The site on this nicotinate-nucleotide adenylyltransferase from a Candidatus Lokiarchaeota archaeon mixes charged, polar and greasy side chains across helices and loops. An antibody Fv must cover the greasy ones while repaying the polar ones for the water they lose. The structures and binding effects here, however plausible, are computed rather than measured.

Target sequence: MPNNKFEYDLGTIHGRFQILHNDHIKFLMAGKKLCKHLIVGITNPDPSLTKDHDSNPHRSTPLANPLTYYERYVMIKEALLEEELNFSEFSIVPFPINVPELLKYYVPMDVVFFLSIYDDWGRQKKVYLESLGLKVHVLWEVTLEEKGLSGSDIRESMVKGEPWEHFLPTTVVKLVKKWKIIKRITELNQNESSI

Starting Fv: VH: QVQLVQSGAEVKKPGASVKVSCKASGYIDDEAIDHWVRQAPGQGLEWMGRIELDNGLTKYAPRLQDRVTMTRDTSTSTVYMELSSLRSEDTAVYYCASGFGLFFYWGQGTTVTVSS VL: DVVMTQSPLSLPVTLGQPASISCKSSQSLVESNGFIFRNWFQQRPGQSPRRLIYQVSKRDPGVPDRFSGSGSGTDFTLKISRVEAEDVGVYYCLQQNHELALFGQGTRLEIK

Computed backbone of the complex, before any changes:
């Protein structure tokens, strides 16, 4: 039945989503279960962090950030639609977490921020968000072994030619292939190995 | 438990450069910030700068900005601080500290001695 | 220039007695968003610094409740209600924003 009581009207989850994977979807859907509308914040949104080399905007992109904001936006949107959310149930915004004076331009500051905690880093992220005056709701606190996938491990598998598709939502796999992301990541890996 | 482990002590001549590493043992969140702070013998703490781990963006203390470079290697969870054109007053213990902008985890310190 | 001034610079204390350390900034760092962090750190002999207090008055996890912070504007204070032997060390205040961090000169706390 459509008459579900939600604990919150609005909730927020943020992440880098470089690249969006199945454990990210698990986290997003757990947060959505508790709120009428989920705001998804994409961290490190500013393309000026990428040093251009004349005509190729991705040439200087570090291996850790191979995707633009737009590409991450599309991947999240398509993946959440695949999970059968309608577009009125979520929104996707920039989330410059390390320039906190800008956050108020992208998200309401009086909403709940969902976290999952796997270690002391997660506990310190909670301290950070609370120090900004934000309300935090911890969805789960579990061991690092229970976290599962990381974006860096998946990108490493892509570069090494190891299986990677089963870690990602079907729509994300299609976009990785359509946008030739593996070629981009491979070229970035060759450049960063000398740094 | 997260630990920040720094490279070993260095002895350098004036005019040389030094590169100190800081590696996280255990999980590190790529949204974290790594700061560098130095402490000359018998002196207080001096902030040198910071680097954002996910994007490599840096901010440096104005006194040092012409001589300091910070970089990171996300595949090894390691941050580097390089200080060039060394002087005797650069003799200090160099600390890395990490967290979400709030200096929570500290490395053990790396002694850099600059002497002729 | 923004100047961070701690007082006292040397603080001998009898075990079990209170201690108070003051920090004053000549001006606040940029307040474009109101998020200006004012923190306290402890450095025990031979150890790396450890954060005790963030955002003026909030204790980090695991910091004993005998440590407290207070203050307003550019003036903030660290208090130890009952000094213990393990509290020996140098205490630093910090004012920071997203661009810059400034430490005070340090206060050496010693047991008489």
């Amino acid at each position: 039945m459509p008459n579900n009581k939600f604990e919150y009207d609005l909730g927020t989850i943020h992440g880098r989503f470089q690249i969006l994977h199945n454990d990210h979807i698990k986290f997003l859907m757990a947060g959505k279960k508790l709120c009428k509308h989920l705001i998804v914040g994409i961290t490190n949104p500013d393309p000026s962090l990428t040093k251009d080399h004349d005509s190729n905007p991705h040439r200087s992109t570090p291996l850790a950030n191979p995707l633009t904001y737009y590409e991450r936006y599309v991947m999240i949107k398509e993946a959440l639609l695949e999970e059968e959310l309608n577009f009125s149930e979520f929104s996707i915004v920039p989330f410059p977490i390390n320039v906190p004076e800008l956050l108020k331009y992208y998200v309401p500051m009086d909403v709940v921020f969902f976290l999952s905690i796997y270690d002391d880093w997660g506990r310190q992220k909670k301290v950070y968000l609370e120090s900004l005056g934000l309300k935090v709701h911890v969805l789960w606190e579990v061991t690092l072994e229970e976290k599962g996938l990381s974006g860096s491990d998946i990108r490493e598998s892509m570069v090494k030619g190891e299986p990677w598709e089963h870690f990602l939502p079907t729509t994300v796999v299609k976009l990785v292939k359509k946008w030739k992301i593996i070629k981009r990541i491979t070229e970035l890996n060759q450049n960063e190995s000398s740094i | 438990q997260v630990q920040l482990v720094q490279s070993g002590a260095e002895v350098k001549k004036p005019g040389a450069s030094v590169k100190v590493s800081c590696k996280a043992s255990g999980y590190i969140d790529d949204e974290a910030i790594d700061h560098w702070v130095r402490q000359a013998p018998g002196q207080g703490l001096e902030w040198m700068g910071r680097i954002e781990l996910d994007n490599g963006l840096t901010k440096y203390a104005p006194r040092l900005q012409d001589r300091v470079t910070m970089t990171r290697d996300t595949s090894t969870s390691t941050v580097y601080m390089e200080l060039s054109s060394l002087r005797s007053e650069d003799t200090a213990v160099y600390y890395c500290a990490s967290g979400f902008g709030l200096f929570f985890y500290w490395g053990q310190g790396t002694t850099v001695t600059v002497s002729s | 220039d923004v100047v961070m001034t701690q007082s006292p610079l040397s603080l001998p204390v009898t075990l079990g007695q209170p201690a108070s350390i003051s920090c004053k900034s000549s001006q606040s760092l940029v307040e474009s968003n109101g998020f200006i962090f004012r923190n306290w750190f402890q450095q025990r002999p031979g150890q790396s610094p450890r954060r005790l207090i963030y955002q003026v008055s909030k204790r980090d996890p695991g910091v004993p409740d005998r440590f407290s912070g207070s203050g307003s504007g550019t003036d903030f204070t660290l208090k130890i209600s009952r000094v213990e032997a393990e509290d020996v060390g140098v205490y630093y205040c910090l004012q920071q924003n997203h661009e810059l961090a400034l430490f005070g000169q340090g206060t050496r706390l010693e047991i008489k």

Numbering runs sequentially along each chain, not by an antibody scheme. Binder residues are marked heavy or light.

## Candidate 1

Do heavy glycine 56 to serine and light phenylalanine 35 to tyrosine improve complementarity with the target?

Prediction: Yes, binding improves over the start. Light Tyr35, in CDR-L1, keeps the old ring's packing against target Pro100 and Leu132 and adds Glu101. Heavy Ser56, in CDR-H2, grazes target Asp52 and Arg59, where glycine had no lasting contact. Either could be helping, and both carry forward into the current lead.

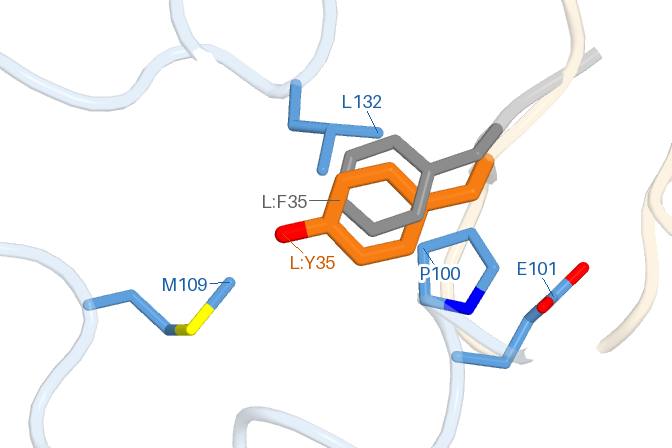
Light phenylalanine 35 to tyrosine, old side chain gray and new orange, with target Pro100, Glu101, Met109 and Leu132 in blue. In every panel, a dashed line is a polar contact in that particular model; the text follows the consensus of the predictions, so the two can differ.

## Candidate 2

How do heavy arginine 50 to lysine and light tyrosine 54 to leucine rate as modifications?

Prediction: Neutral for binding, most likely. Heavy Arg50 only brushes target Asn98, so lysine has little to lose. In the light framework, Leu54 keeps target Ser131 but gives up Val127, apparently at little cost. The current lead stands.

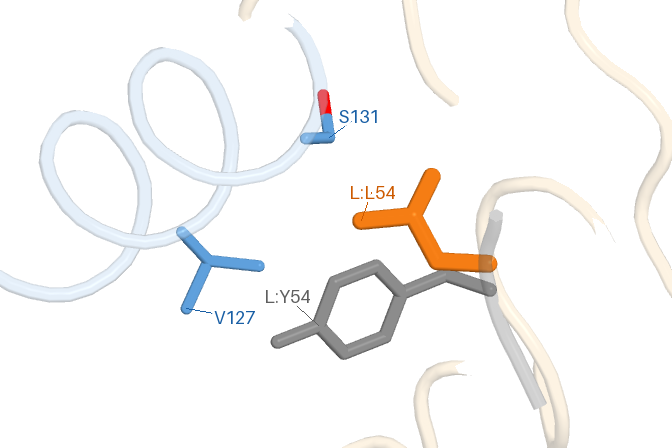
Light tyrosine 54 to leucine, with target Val127 and Ser131.

## Candidate 3

Is complex formation favoured or disfavoured by heavy glutamate 31 to glycine with light tyrosine 35 to phenylalanine?

Prediction: Neither, so neither swap is kept. Light Phe35 packs as tyrosine does, suggesting that the ring matters more than the hydroxyl. In CDR-H1, heavy Gly31 forfeits a salt bridge to target Lys125 and hydrogen bonds to Thr43 and Asn98. New bonds from heavy Glu52 and Ser56 may compensate.

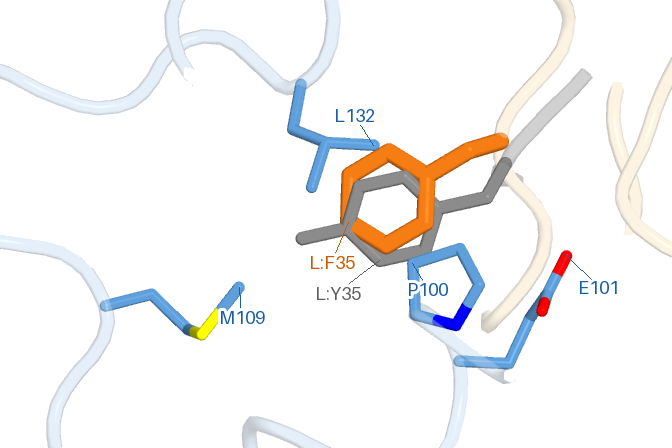
Light tyrosine 35 to phenylalanine, with target Pro100, Glu101 and Leu132.

## Candidate 4

Is heavy aspartate 30 to tryptophan with light histidine 98 to lysine a gain or a loss for binding?

Prediction: Seemingly a large loss. The variant finds no reliable placement on the target. In the current lead, heavy Asp30 pairs with target Arg16, a salt bridge tryptophan cannot make, while light His98 in CDR-L3 hydrogen-bonds to target Glu101. Either swap could be responsible.

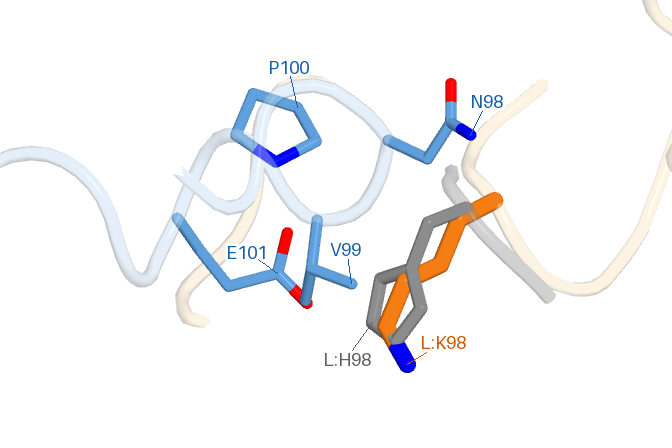
Light histidine 98 to lysine, with target Asn98, Val99, Pro100 and Glu101.

## Candidate 5

What do heavy glutamate 31 to aspartate and light asparagine 97 to threonine do to affinity?

Prediction: They raise it, and both join the current lead. Heavy Asp31 loses the hydrogen bond to target Thr43 but keeps the Lys125 salt bridge and its backbone bond to Asn98, and now packs against Ile97 and Lys125. The shorter acid may fit more snugly. Light 97 makes no lasting contact either way, though an indirect contribution is possible.

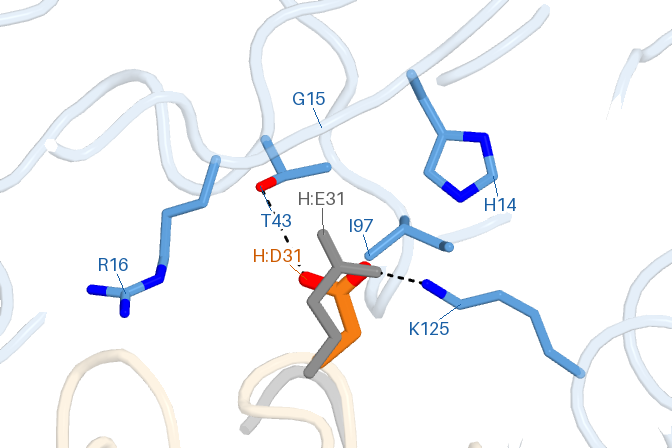
Heavy glutamate 31 to aspartate, with target Arg16, Thr43, Ile97 and Lys125.

## Candidate 6

What is the likely effect of light tyrosine 35 to valine and light tyrosine 54 to phenylalanine?

Prediction: Likely a loss in binding. Light Val35 retains target Leu132 but loses Pro100 and Glu101, while light Phe54 keeps target Val127 and adds Ser131. The likelier cause is that valine is too short to span the patch the ring covers.

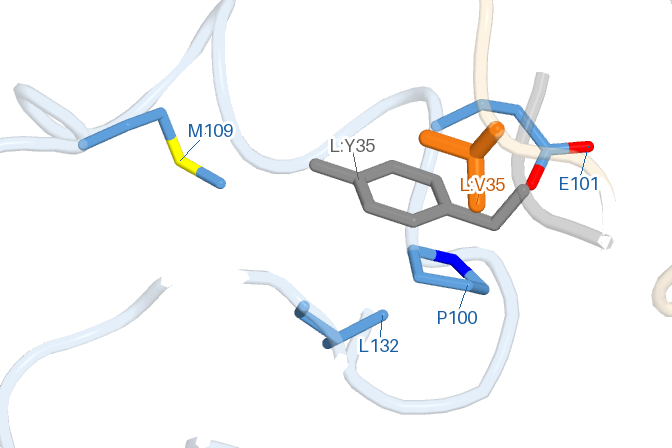
Light tyrosine 35 to valine, with target Pro100, Glu101 and Leu132.

## Candidate 7

Do heavy serine 98 to arginine and light tyrosine 54 to phenylalanine improve the fit at the interface?

Prediction: No, binding worsens sharply. No dependable pose emerges. Heavy Ser98, in CDR-H3, just reaches target Trp121, and a long cation may find no room there. Light Phe54 still allows docking against target Val127 in the previous candidate, so suspicion leans toward the arginine.

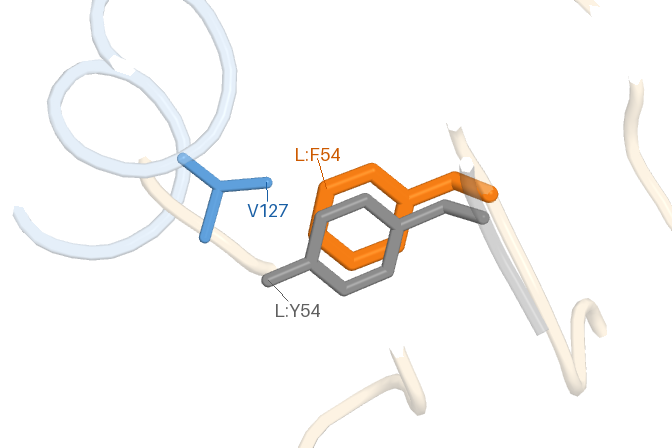
Light tyrosine 54 to phenylalanine, overlaid on the earlier pose, with target Val127.

## Candidate 8

How would you rate heavy isoleucine 33 to tyrosine with heavy serine 56 to arginine?

Prediction: Very harmful to binding, most likely. Heavy Tyr33 adds a backbone-directed hydrogen bond to its packing on target Asn98, and heavy Arg56 trades target Ser60 for a salt bridge to Glu192. However, heavy Tyr27 loses target Leu144 and Lys147, and heavy Asp31 stops packing on target Lys125. The added bulk may unseat CDR-H1.

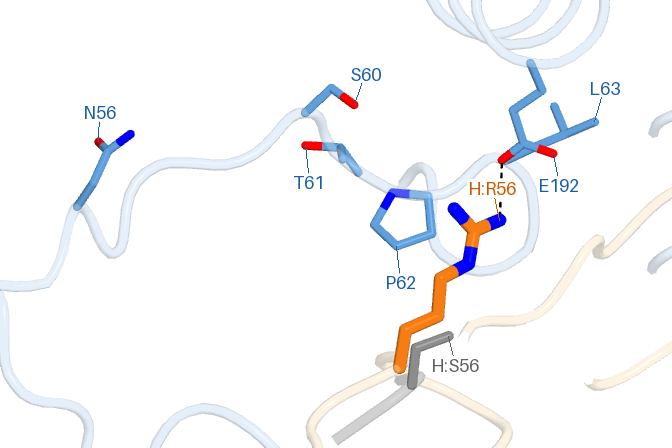
Heavy serine 56 to arginine, with target Asn56, Ser60 and Glu192.

## Candidate 9

Do heavy alanine 32 to valine and light glutamine 55 to tyrosine favour or disfavour the complex?

Prediction: Neither; formation is about the same. Heavy Val32 rests on target Trp121 as alanine does. In CDR-L2, light Tyr55 still packs on target Ser131 and hydrogen-bonds to it, though no longer through the serine's backbone. Both swaps largely repeat existing contacts, and the current lead stays.

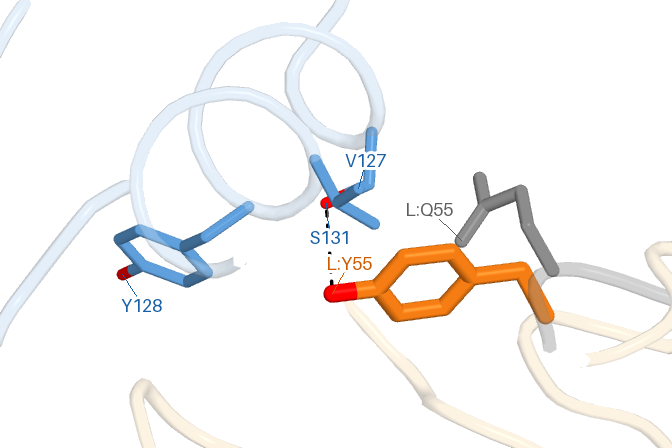
Light glutamine 55 to tyrosine, with target Val127, Tyr128 and Ser131.

## Candidate 10

In your view, does binding gain or lose from heavy aspartate 54 to methionine with heavy glycine 99 to tryptophan?

Prediction: Seemingly it loses heavily. The Fv has no convincing docked position. Heavy Asp54, in CDR-H2, sits by target Asn44 and Asn65, polar surroundings that may not suit methionine. Heavy Gly99 skims target Trp121, where a second indole could well clash.

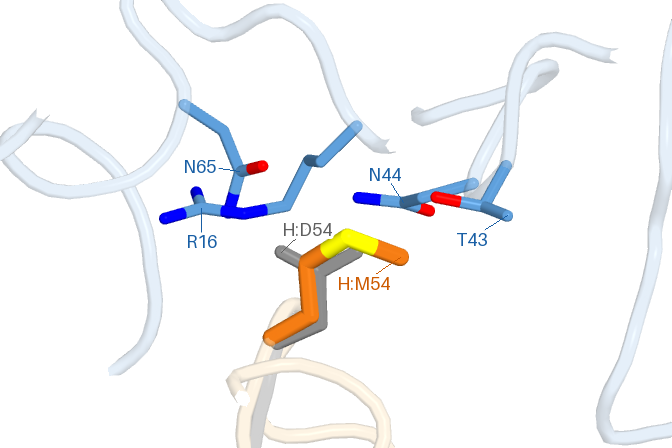
Heavy aspartate 54 to methionine, overlaid on the earlier pose, with target Arg16, Asn44 and Asn65.

## Candidate 11

What happens to affinity with heavy threonine 58 to lysine and heavy phenylalanine 100 to glutamate?

Prediction: It falls steeply. No trustworthy pose remains. Heavy Thr58 only grazes target Asn56, whereas heavy Phe100, in CDR-H3, nestles among target Trp121, Gln124, Lys125 and Tyr128. Putting a carboxylate in place of that ring probably costs more, even with a lysine nearby.

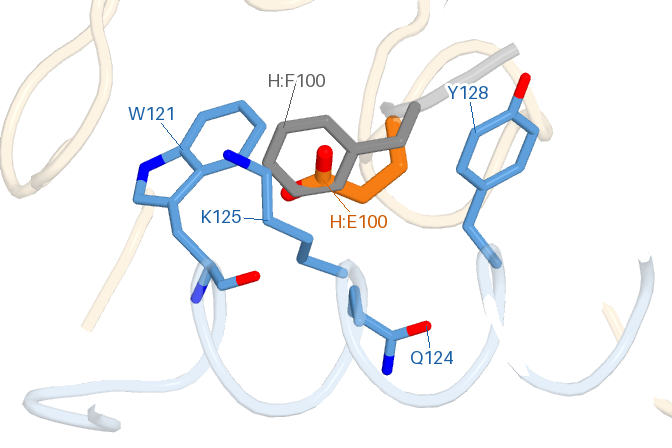
Heavy phenylalanine 100 to glutamate, overlaid on the earlier pose, with target Trp121, Gln124, Lys125 and Tyr128.

## Candidate 12

What is likely to follow from heavy aspartate 54 to serine and heavy phenylalanine 104 to tyrosine?

Prediction: Likely a gain in binding, and both enter the current lead. Heavy Ser54 leaves target Asn44 but keeps its backbone bond to Asn65, which needs no side-chain charge. Heavy Tyr104 packs on target Gln124 as before, and neighbouring heavy Tyr105 gains a hydrogen bond to target Asp120. The credit cannot be divided.

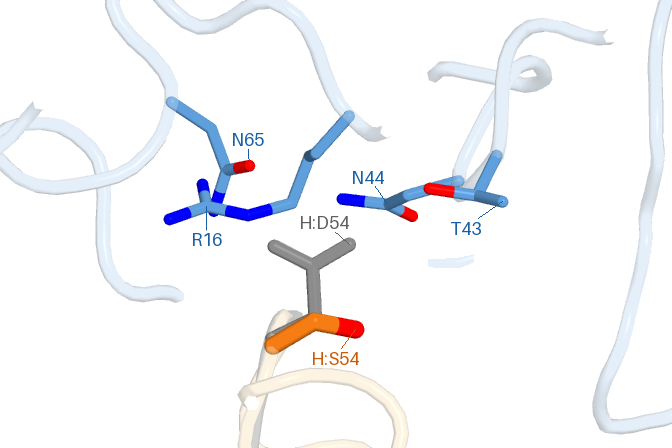
Heavy aspartate 54 to serine, with target Arg16, Asn44 and Asn65.

## Candidate 13

Is complementarity improved by heavy serine 54 to aspartate with heavy leucine 57 to alanine?

Prediction: No, binding worsens. Heavy Asp54 adds a salt bridge to target Arg16, packing on Asn44 and further hydrogen bonding to Asn65. Heavy Ala57 meets target Thr50, where leucine skims Leu49 and Arg59. Light Gln55 loses its bond to target Ser131, but the contacts do not readily explain the decline.

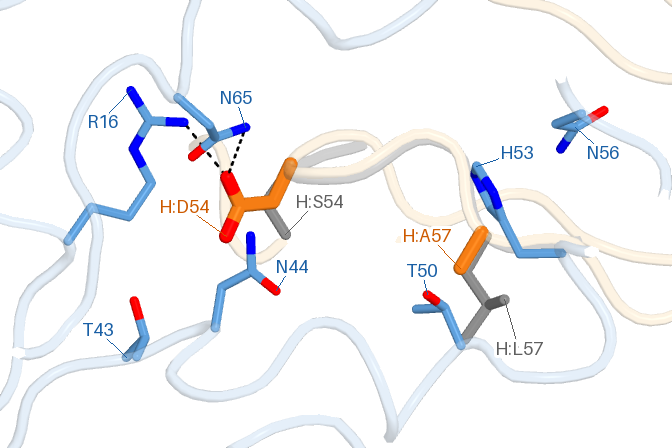
Heavy serine 54 to aspartate and leucine 57 to alanine, with target Arg16, Asn44, Thr50 and Asn65.

## Candidate 14

How do heavy leucine 57 to proline and light tyrosine 35 to asparagine rate?

Prediction: Severely harmful to binding, most likely. The pose moves, and light Asn35 abandons target Pro100, Glu101 and Leu132 for a hydrogen bond to the Ser131 backbone. Heavy Pro57 has no lasting contact, and CDR-H1 loses contacts with target Trp121, Arg16 and Ile97. The missing ring, a loop stiffened by proline, or both may be responsible.

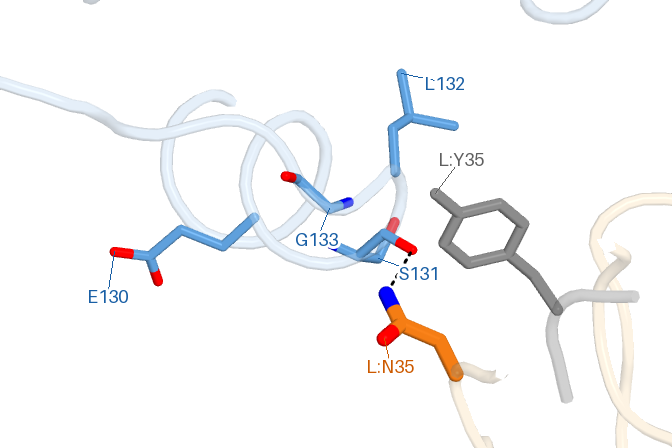
Light tyrosine 35 to asparagine, the old binder overlaid on the new pose, with target Ser131 and Leu132.

## Candidate 15

Is the complex favoured by light tyrosine 35 to lysine with light phenylalanine 37 to leucine?

Prediction: Disfavoured. Light Lys35 does not pair with target Glu101 and merely brushes Ser131 and Leu132, which light Leu37 no longer holds. Light Glu31 also comes near target Glu101, a possible repulsion. CDR-L1 seems to need aromatic bulk over this patch.

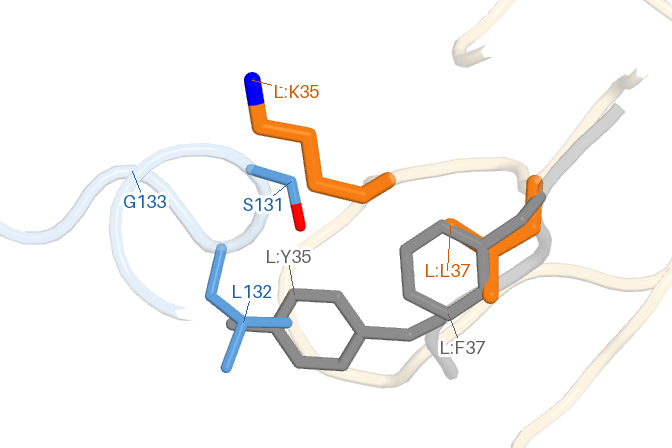
Light tyrosine 35 to lysine and phenylalanine 37 to leucine, the old binder overlaid on the new pose, with target Ser131 and Leu132.

## Candidate 16

Would you call heavy aspartate 30 to isoleucine with heavy phenylalanine 100 to tyrosine a gain or a loss?

Prediction: Seemingly a large loss in binding. Heavy Ile30 still touches target Arg16 but cannot pair with its charge. Heavy Tyr100 keeps phenylalanine's neighbours, yet the pose shifts and heavy Asp31 loses its salt bridge to target Lys125. The missing acid or the added hydroxyl could be the cause.

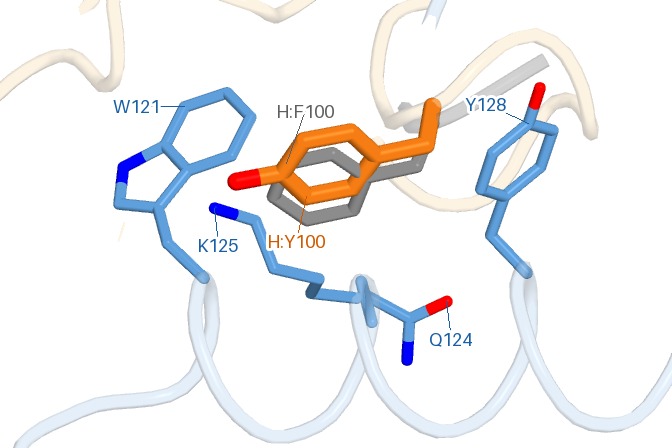
Heavy phenylalanine 100 to tyrosine, with target Trp121, Gln124, Lys125 and Tyr128.

## What the target wants

Candidate 12 is the best overall, predicted to bind far better than the start, with a confidently modelled interface. It carries heavy Asp31, Ser54, Ser56 and Tyr104, and light Tyr35 and Thr97.

Final Fv: VH: QVQLVQSGAEVKKPGASVKVSCKASGYIDDDAIDHWVRQAPGQGLEWMGRIELSNSLTKYAPRLQDRVTMTRDTSTSTVYMELSSLRSEDTAVYYCASGFGLFYYWGQGTTVTVSS VL: DVVMTQSPLSLPVTLGQPASISCKSSQSLVESNGYIFRNWFQQRPGQSPRRLIYQVSKRDPGVPDRFSGSGSGTDFTLKISRVEAEDVGVYYCLQQTHELALFGQGTRLEIK

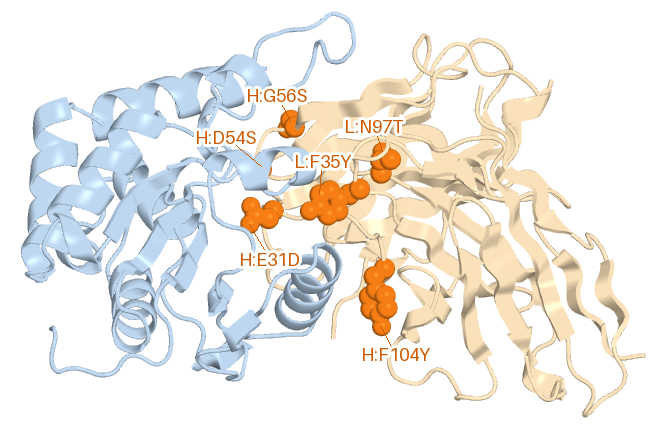
The final complex, target pale blue and binder pale orange, with side chains that differ from the start as orange spheres.

The predictions favour aromatic packing flanked by acids. Heavy Phe100, with heavy Tyr104 and Tyr105, covers the target helix bearing Trp121, Gln124 and Tyr128. Heavy Asp30 meets target Arg16, while heavy Asp29 and Asp31 meet target Lys125. Light 35 appears to need a ring across target Pro100, Glu101 and Leu132, supported by light Phe37 and His98. Small polar residues suit heavy 54 and 56, and heavy 32 and light 55 allow some variation.

The predictions argue against removing the acid at heavy 30, replacing heavy Phe100, dropping the ring at light 35, or adding bulk at heavy 33, 56, 98 or 99. Because every swap comes paired with another, each warning is an inference. An extra salt bridge or hydrogen bond does not ensure better predicted binding, especially when established contacts give way.